The target was the DUF411 domain-containing protein from Rhizobiaceae.

Target sequence: MKPSVSLSALCLLLTAVTAEASDEVRKIEVFKTQTCACCVAWIARLEKAGFSVEAQDMQAADLIIMKQELGMPADLVSCHTGLVDGYVIEGHVPPEDIRRLLVSGERAIGLAVAGMPIGSPGMEYGSRRDAFDVELVREDGSTAVFASYDERR

Starting minibinder: QKVYSELFAKYLKEFEEMLEKRPKLSKKAKRVFKYFKELEEKNPGRLGFQLEMLMEAMQEFKEEQ

The predicted pose of the binder on its target:
Amino acid sequence: MKPSVSLSALCLLLTAVTAEASDEVRKIEVFKTQTCACCVAWIARLEKAGFSVEAQDMQAADLIIMKQELGMPADLVSCHTGLVDGYVIEGHVPPEDIRRLLVSGERAIGLAVAGMPIGSPGMEYGSRRDAFDVELVREDGSTAVFASYDERR
Amino acid sequence: QKVYSELFAKYLKEFEEMLEKRPKLSKKAKRVFKYFKELEEKNPGRLGFQLEMLMEAMQEFKEEQ
């Protein structure tokens, strides 16, 4: 039974590796169609904010099915879908809101910004911004406002 | 918004007709059709962005056959 203590020390080393990963750079997997320019722009905003991004092109039909399987409400869907630490990030979600969710660790499906609001991250065309909300999508599919961004003319 | 809803309904009708005329289309095509049908019923005024996705998916299924 005393040799078993050495195996416990090995398990502690494995937990130390996982702790290091949680404190540094978060990796976001982004699923998009090949031709989506605003998706690429959103990815650039994530990278500028310090996320590591791995992008994967999909057929539009496959992306639609994946959004359904992830439990994203149809009225909140957008052109791309991100995955980070078990959360779904749907659409042009500001990087600071993603980081706030990750720090909180609260149970949820994730965050969504419906459609492609002008002025959201990756949709910057001039100085104008549509008003938009970031929705927290709960495990039962209900939503709550996670952040609000005012209109700018 | 009304214009996008009318165009969306038109293309969704075309998608339905494609499914009826092409029995070789995959179960995936029927599932995607159902998705857009439900989207139209829930969000009739906010279909502009989704119109591009509908059209792209329809073209993908046309190319399978």

All structures and binding effects described here were inferred by computation, not observed in experiments.

## Round 1: N43K+A57Y+F61I

The binder's loop residue N43 rested against target D75. On helix 3, A57 grazed target A60, A61 and I64, while F61 lay against A61. The combination was predicted to diminish binding sharply, and the starting sequence remained the working design. No reliable pose emerged. Tyrosine may have been too large for alanine's place, but the mutations were not separated.

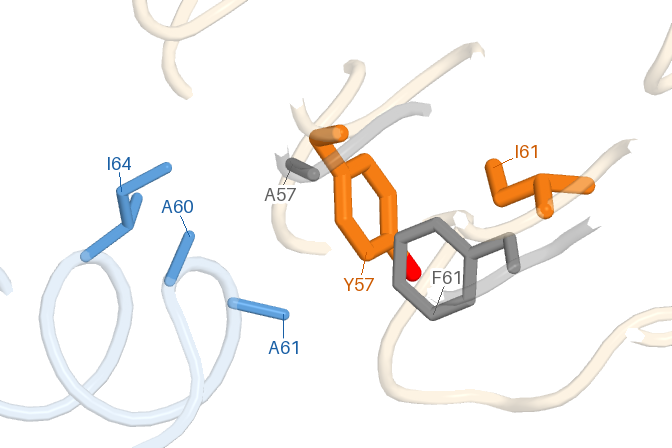
A57Y and F61I near target A60, A61 and I64, with old side chains gray, new ones orange and target residues blue. Dashes in these pictures mark polar contacts in a single prediction; the description keeps to bonds found in a majority of the models.

## Round 2: F61L

The aromatic ring of binder F61 contacted target A61. With leucine there, predicted affinity held steady, and the mutation was not kept. Leucine reached the same alanine, suggesting that this nonpolar contact did not require a ring.

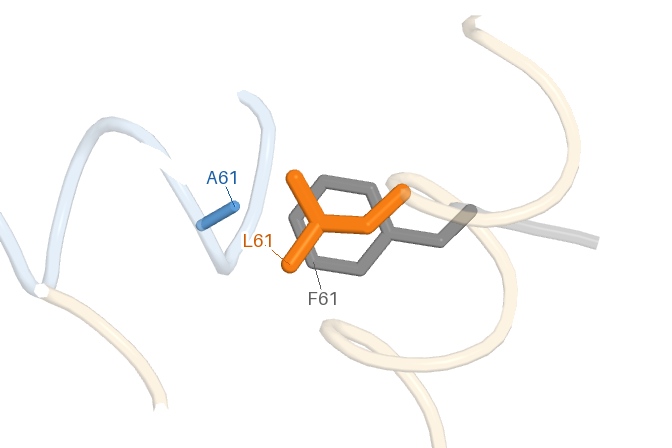
F61L beside target A61.

## Round 3: N43P

Proline replaced the loop asparagine that touched target D75. The calculation showed no real preference, so N43 stayed. The proline made no lasting target contact, but its binder neighbor P44 met D75, perhaps compensating.

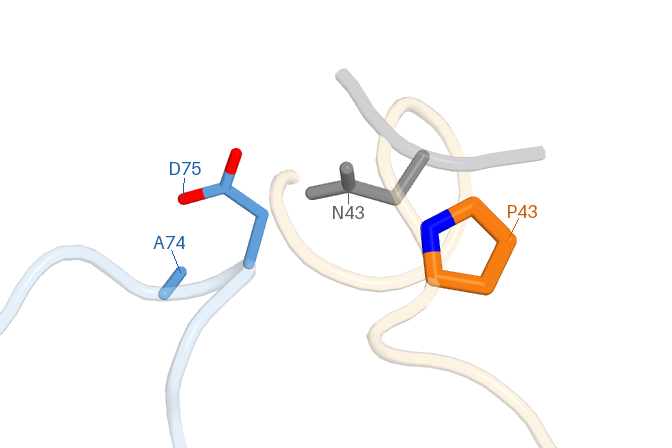
N43P with target A74 and D75.

## Round 4: Y35I

Y35, on binder helix 2, lay across target I64, Q68 and A74. The mutation was predicted to boost binding and entered the working design. Isoleucine retained I64 and Q68 and exchanged A74 for I65. Elsewhere, binder K28 gained contact with target A61, and binder M53 with target K67. A compact, branched hydrocarbon probably fitted the target's adjacent isoleucines better than a long ring with a polar tip.

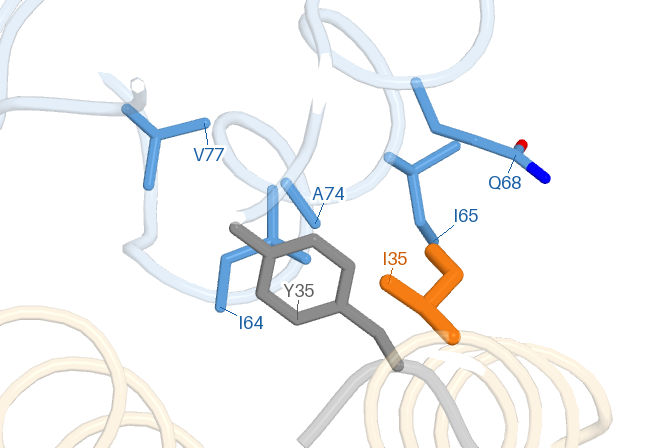
Y35I among target I64, I65, Q68, A74 and V77.

## Round 5: L39H

In the working design, L39 on helix 2 touched target A74 and D75. Histidine left predicted binding essentially unchanged and was not adopted. It held A74 but not D75, so the latter contact appeared dispensable.

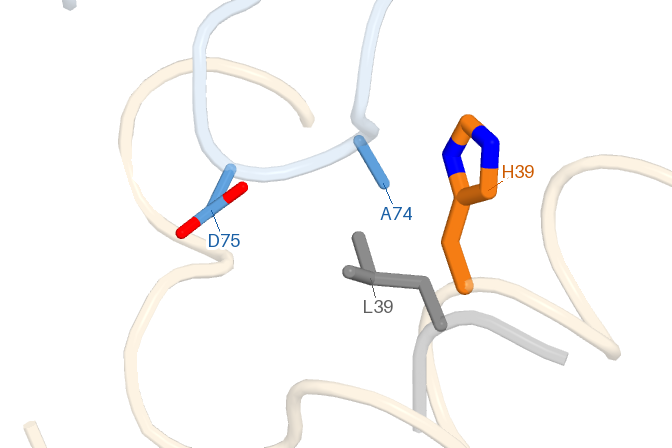
L39H next to target A74 and D75.

## Round 6: E56Q

Binder E56, on helix 3, leaned on target A60. Swapping its acid for an amide neither raised nor lowered predicted affinity appreciably, and E56 remained. Glutamine only brushed target T33 and A60, implying that the negative charge contributed little.

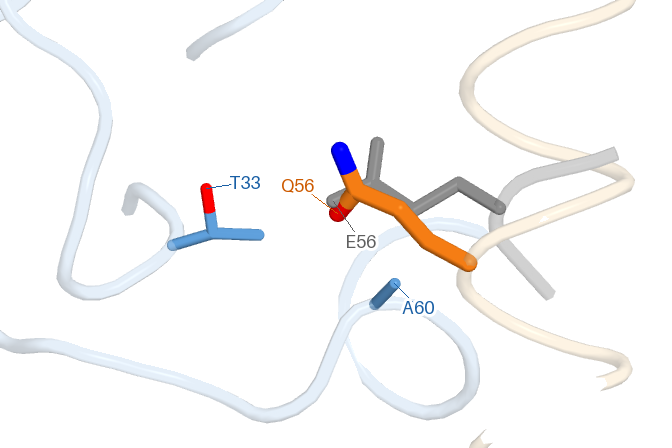
E56Q near target T33 and A60.

## Round 7: R31F+L39I+Q50E

R31, on helix 2, packed against target I65 and E69, hydrogen-bonded to Q68 and formed a salt bridge with E69. Binder L39 touched target A74 and D75, and Q50 on helix 3 hydrogen-bonded to the A74 backbone.

This set was strongly disfavored by the calculation and was discarded. F31 retained only I65, I39 retained only A74, and E50 merely skimmed target V77. Losing the polar interactions at both 31 and 50 was a plausible cause, though no single mutation could be blamed.

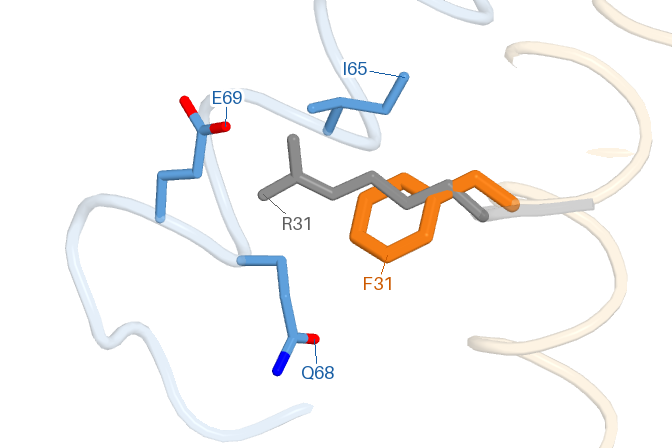
R31F facing target I65, Q68 and E69.

## Round 8: E56N

The binder glutamate against target A60 became a shorter, neutral asparagine. Predicted affinity stayed about level, and the working design did not change. N56 made only glancing contact with A60. Together with E56Q, this suggested that neither charge nor length mattered much here.

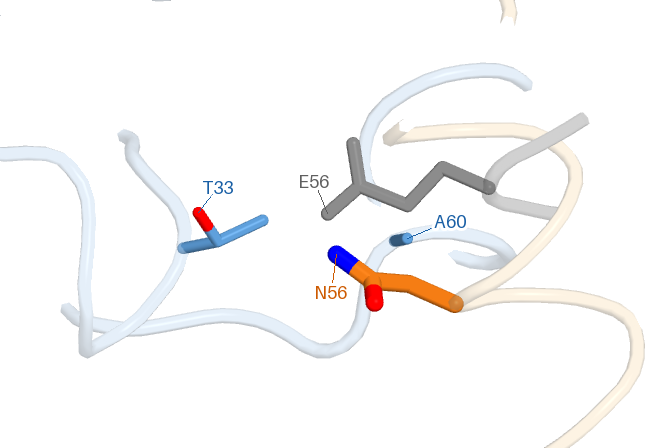
E56N with target T33 and A60.

## Round 9: R31E

This mutation reversed the charge of the binder arginine that engaged target I65, Q68 and E69. It was predicted to impair binding, and arginine was retained. Glutamate still lay against I65, but the hydrogen bond and salt bridge were gone, and its negative charge sat close to that of E69. Repulsion probably added to the cost of the lost bonds.

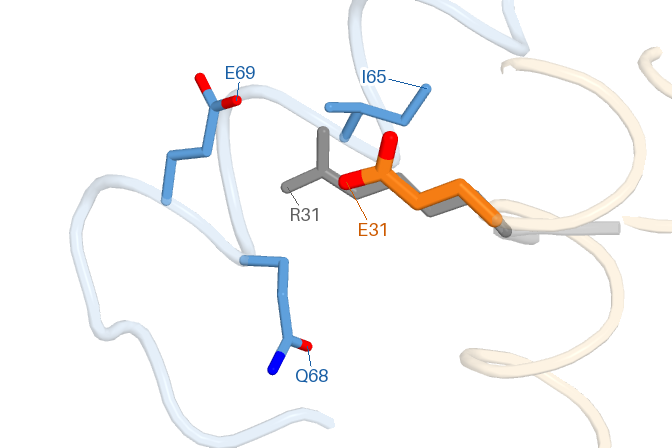
R31E opposite target I65, Q68 and E69.

## Round 10: E60L

Near the end of helix 3, binder E60 contacted target Q59 and A60 and hydrogen-bonded to the backbone of A60 and A61. Predicted affinity rose with leucine, which joined Y35I in the working design.

L60 touched only Q59, so its own contacts did not explain the gain. Elsewhere, binder L39 picked up target I64 and V77 and binder E38 reached A74, while K28 and M53 lost the contacts gained in round 4. A shift in how the binder sat may have outweighed the missing hydrogen bonds.

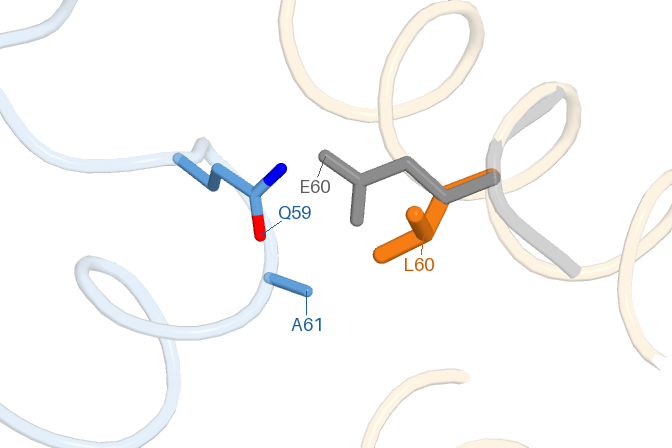
E60L near target Q59 and A61, with the old binder laid onto the new pose.

## Round 11: V32I

V32, on binder helix 2, nestled against target A61, I64 and I65. Adding a single carbon made predicted affinity fall steeply, and valine stayed. Isoleucine kept A61 and I65 but lost I64, and binder F61 came away from target A61. The site seemed too tight for the extra bulk.

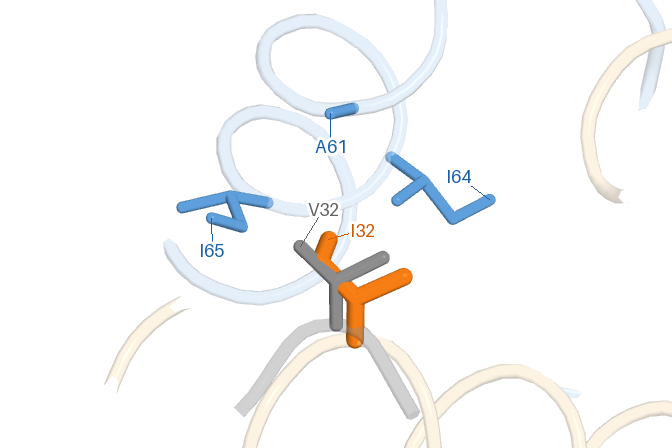
V32I against target A61, I64 and I65.

## Round 12: K28R+V32I+I35V

All three positions lay on binder helix 2 and touched target I65. K28 also formed a salt bridge with D62, V32 contacted A61 and I64, and I35 contacted I64 and Q68. The trio was predicted to impair binding severely and was dropped. The complex could not be modelled with confidence. V32I alone had been costly enough to account for this, leaving the effects of K28R and I35V unknown.

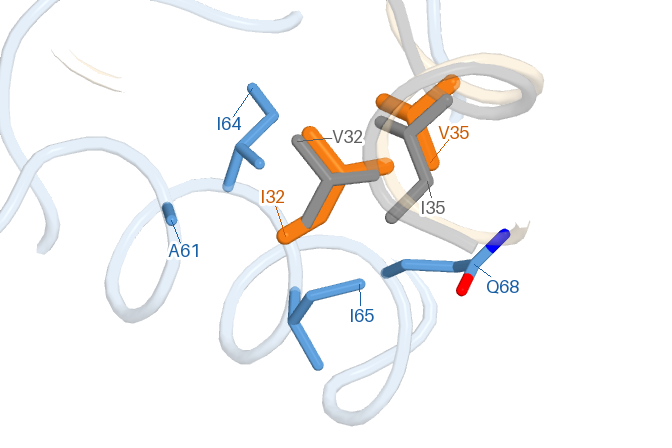
V32I and I35V with target A61, I64, I65 and Q68.

## Round 13: F49V+E52M+L60E

On binder helix 3, F49 covered the target's loop residues V77, S78, C79 and M116. E52 had no consistent target contact, and L60, here returned to its original glutamate, touched Q59. The calculation favored the combination, and it became the working design, with Y35I still in place.

V49 contacted target S78, G115 and M116, while M52 just reached C79. E60 recovered its backbone hydrogen bonds, and binder Q50 regained its bond to A74. The smaller valine may have let the helix settle against the loops. Since the result differed from the round 4 design only by F49V+E52M, that pair appeared useful, but neither member could be credited alone.

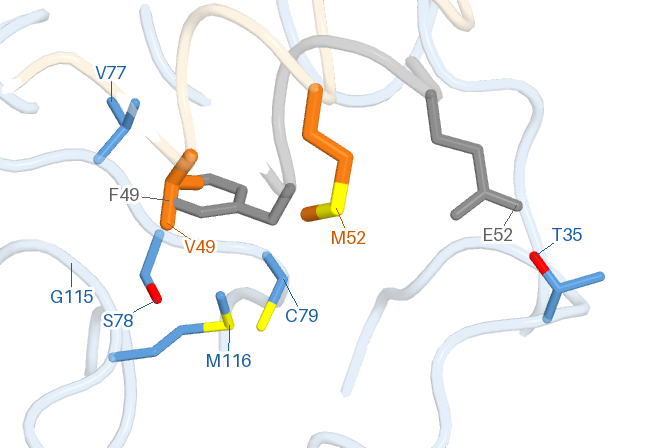
F49V and E52M near target T35, V77, S78, C79, G115 and M116.

## Round 14: G48R

Binder G48, early in helix 3, had no regular contact with the target. Arginine made little difference to predicted binding and was not carried forward. It only grazed target M116, and most of its length probably remained in solvent.

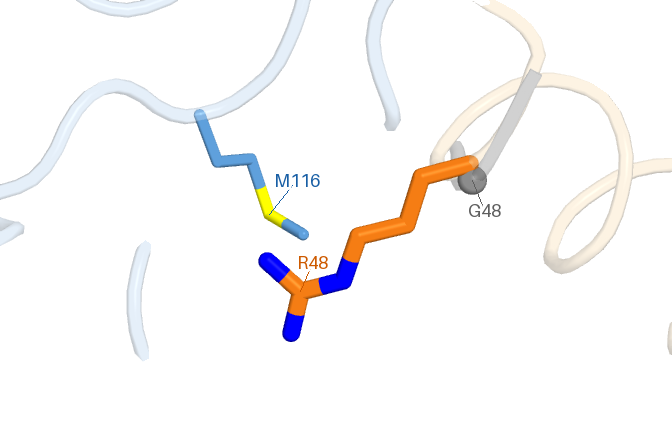
G48R near target M116.

## Round 15: V32Y

A large aromatic side chain replaced the binder valine seated on target A61, I64 and I65. The calculation heavily disfavored it, so V32 was kept. No dependable pose was found. As with isoleucine, crowding was the likely cause.

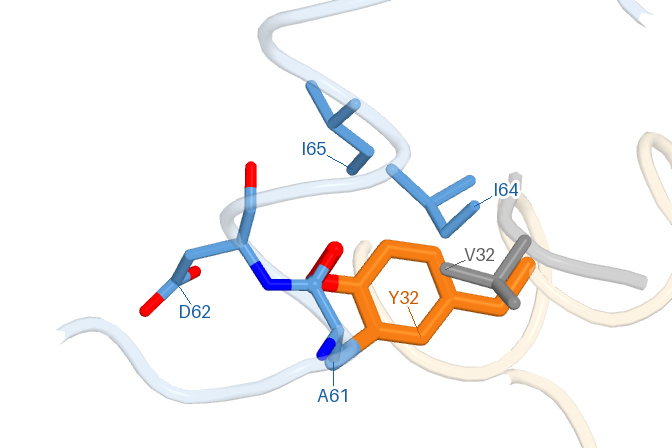
V32Y with target A61, D62, I64 and I65.

## Round 16: L39N

Binder L39, against target A74 and D75, became a small polar residue. This was predicted to diminish binding, and leucine remained. Asparagine held only A74, while binder N43 took up D75 and binder K28 lost target A61. The tolerated histidine had also given up D75, so that loss was an unlikely explanation. Asparagine may simply have offered too little surface for packing.

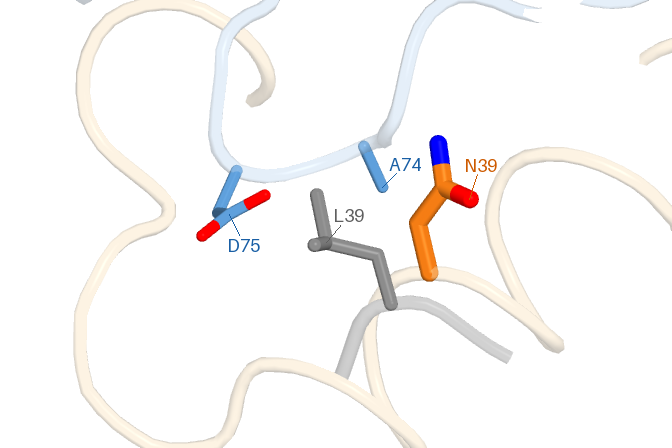
L39N beside target A74 and D75.

## Round 17: V3I+F33Y+R46D

Binder V3 on helix 1, F33 on helix 2 and R46 in a loop all lacked persistent target contacts. Predicted affinity was about the same after the mutations, and none was kept. The new side chains also stayed off the target, consistent with their small combined effect.

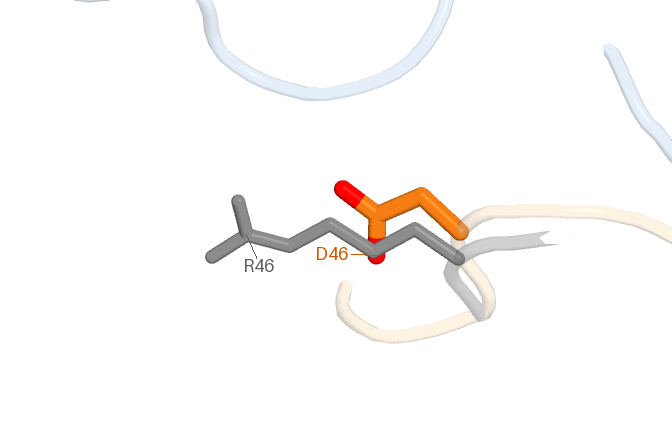
R46D, with no target residue close enough to be drawn.

## The final design and what the target wants

The best design was that of round 13, which differed from the start by Y35I+F49V+E52M. It had a confidently modelled interface and was predicted to bind far better than the starting minibinder.

Final sequence: QKVYSELFAKYLKEFEEMLEKRPKLSKKAKRVFKIFKELEEKNPGRLGVQLMMLMEAMQEFKEEQ

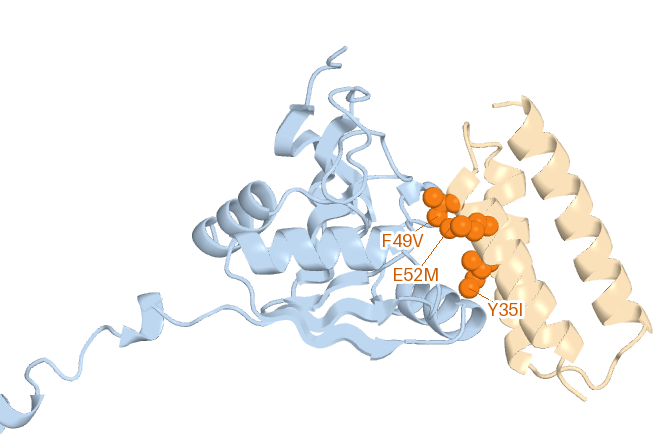
The final complex, with the target pale blue, the binder pale orange and side chains that differ from the start as orange spheres.

The predictions favored compact nonpolar side chains against the target helix bearing A61, I64 and I65: valine at binder position 32 and isoleucine at 35. Binder F36, M53, A57 and F61 completed that patch, with leucine tolerated at 61. Alongside it, a positive charge at 31 suited target E69, and K28 paired with D62, although K28 was never changed alone.

Toward the target's A74 and nearby loops, the calculation preferred leucine or histidine to asparagine at binder 39, and favored V49 with M52 as a pair. Binder Q50 and E60 supplied hydrogen bonds to the target backbone, but position 60 did not require them, since leucine had been favored there in an earlier design. Positions 43, 48 and 56 accepted the single substitutions tried.

The clearest things to avoid, by these predictions, were extra bulk at 32, a negative charge at 31 and asparagine at 39.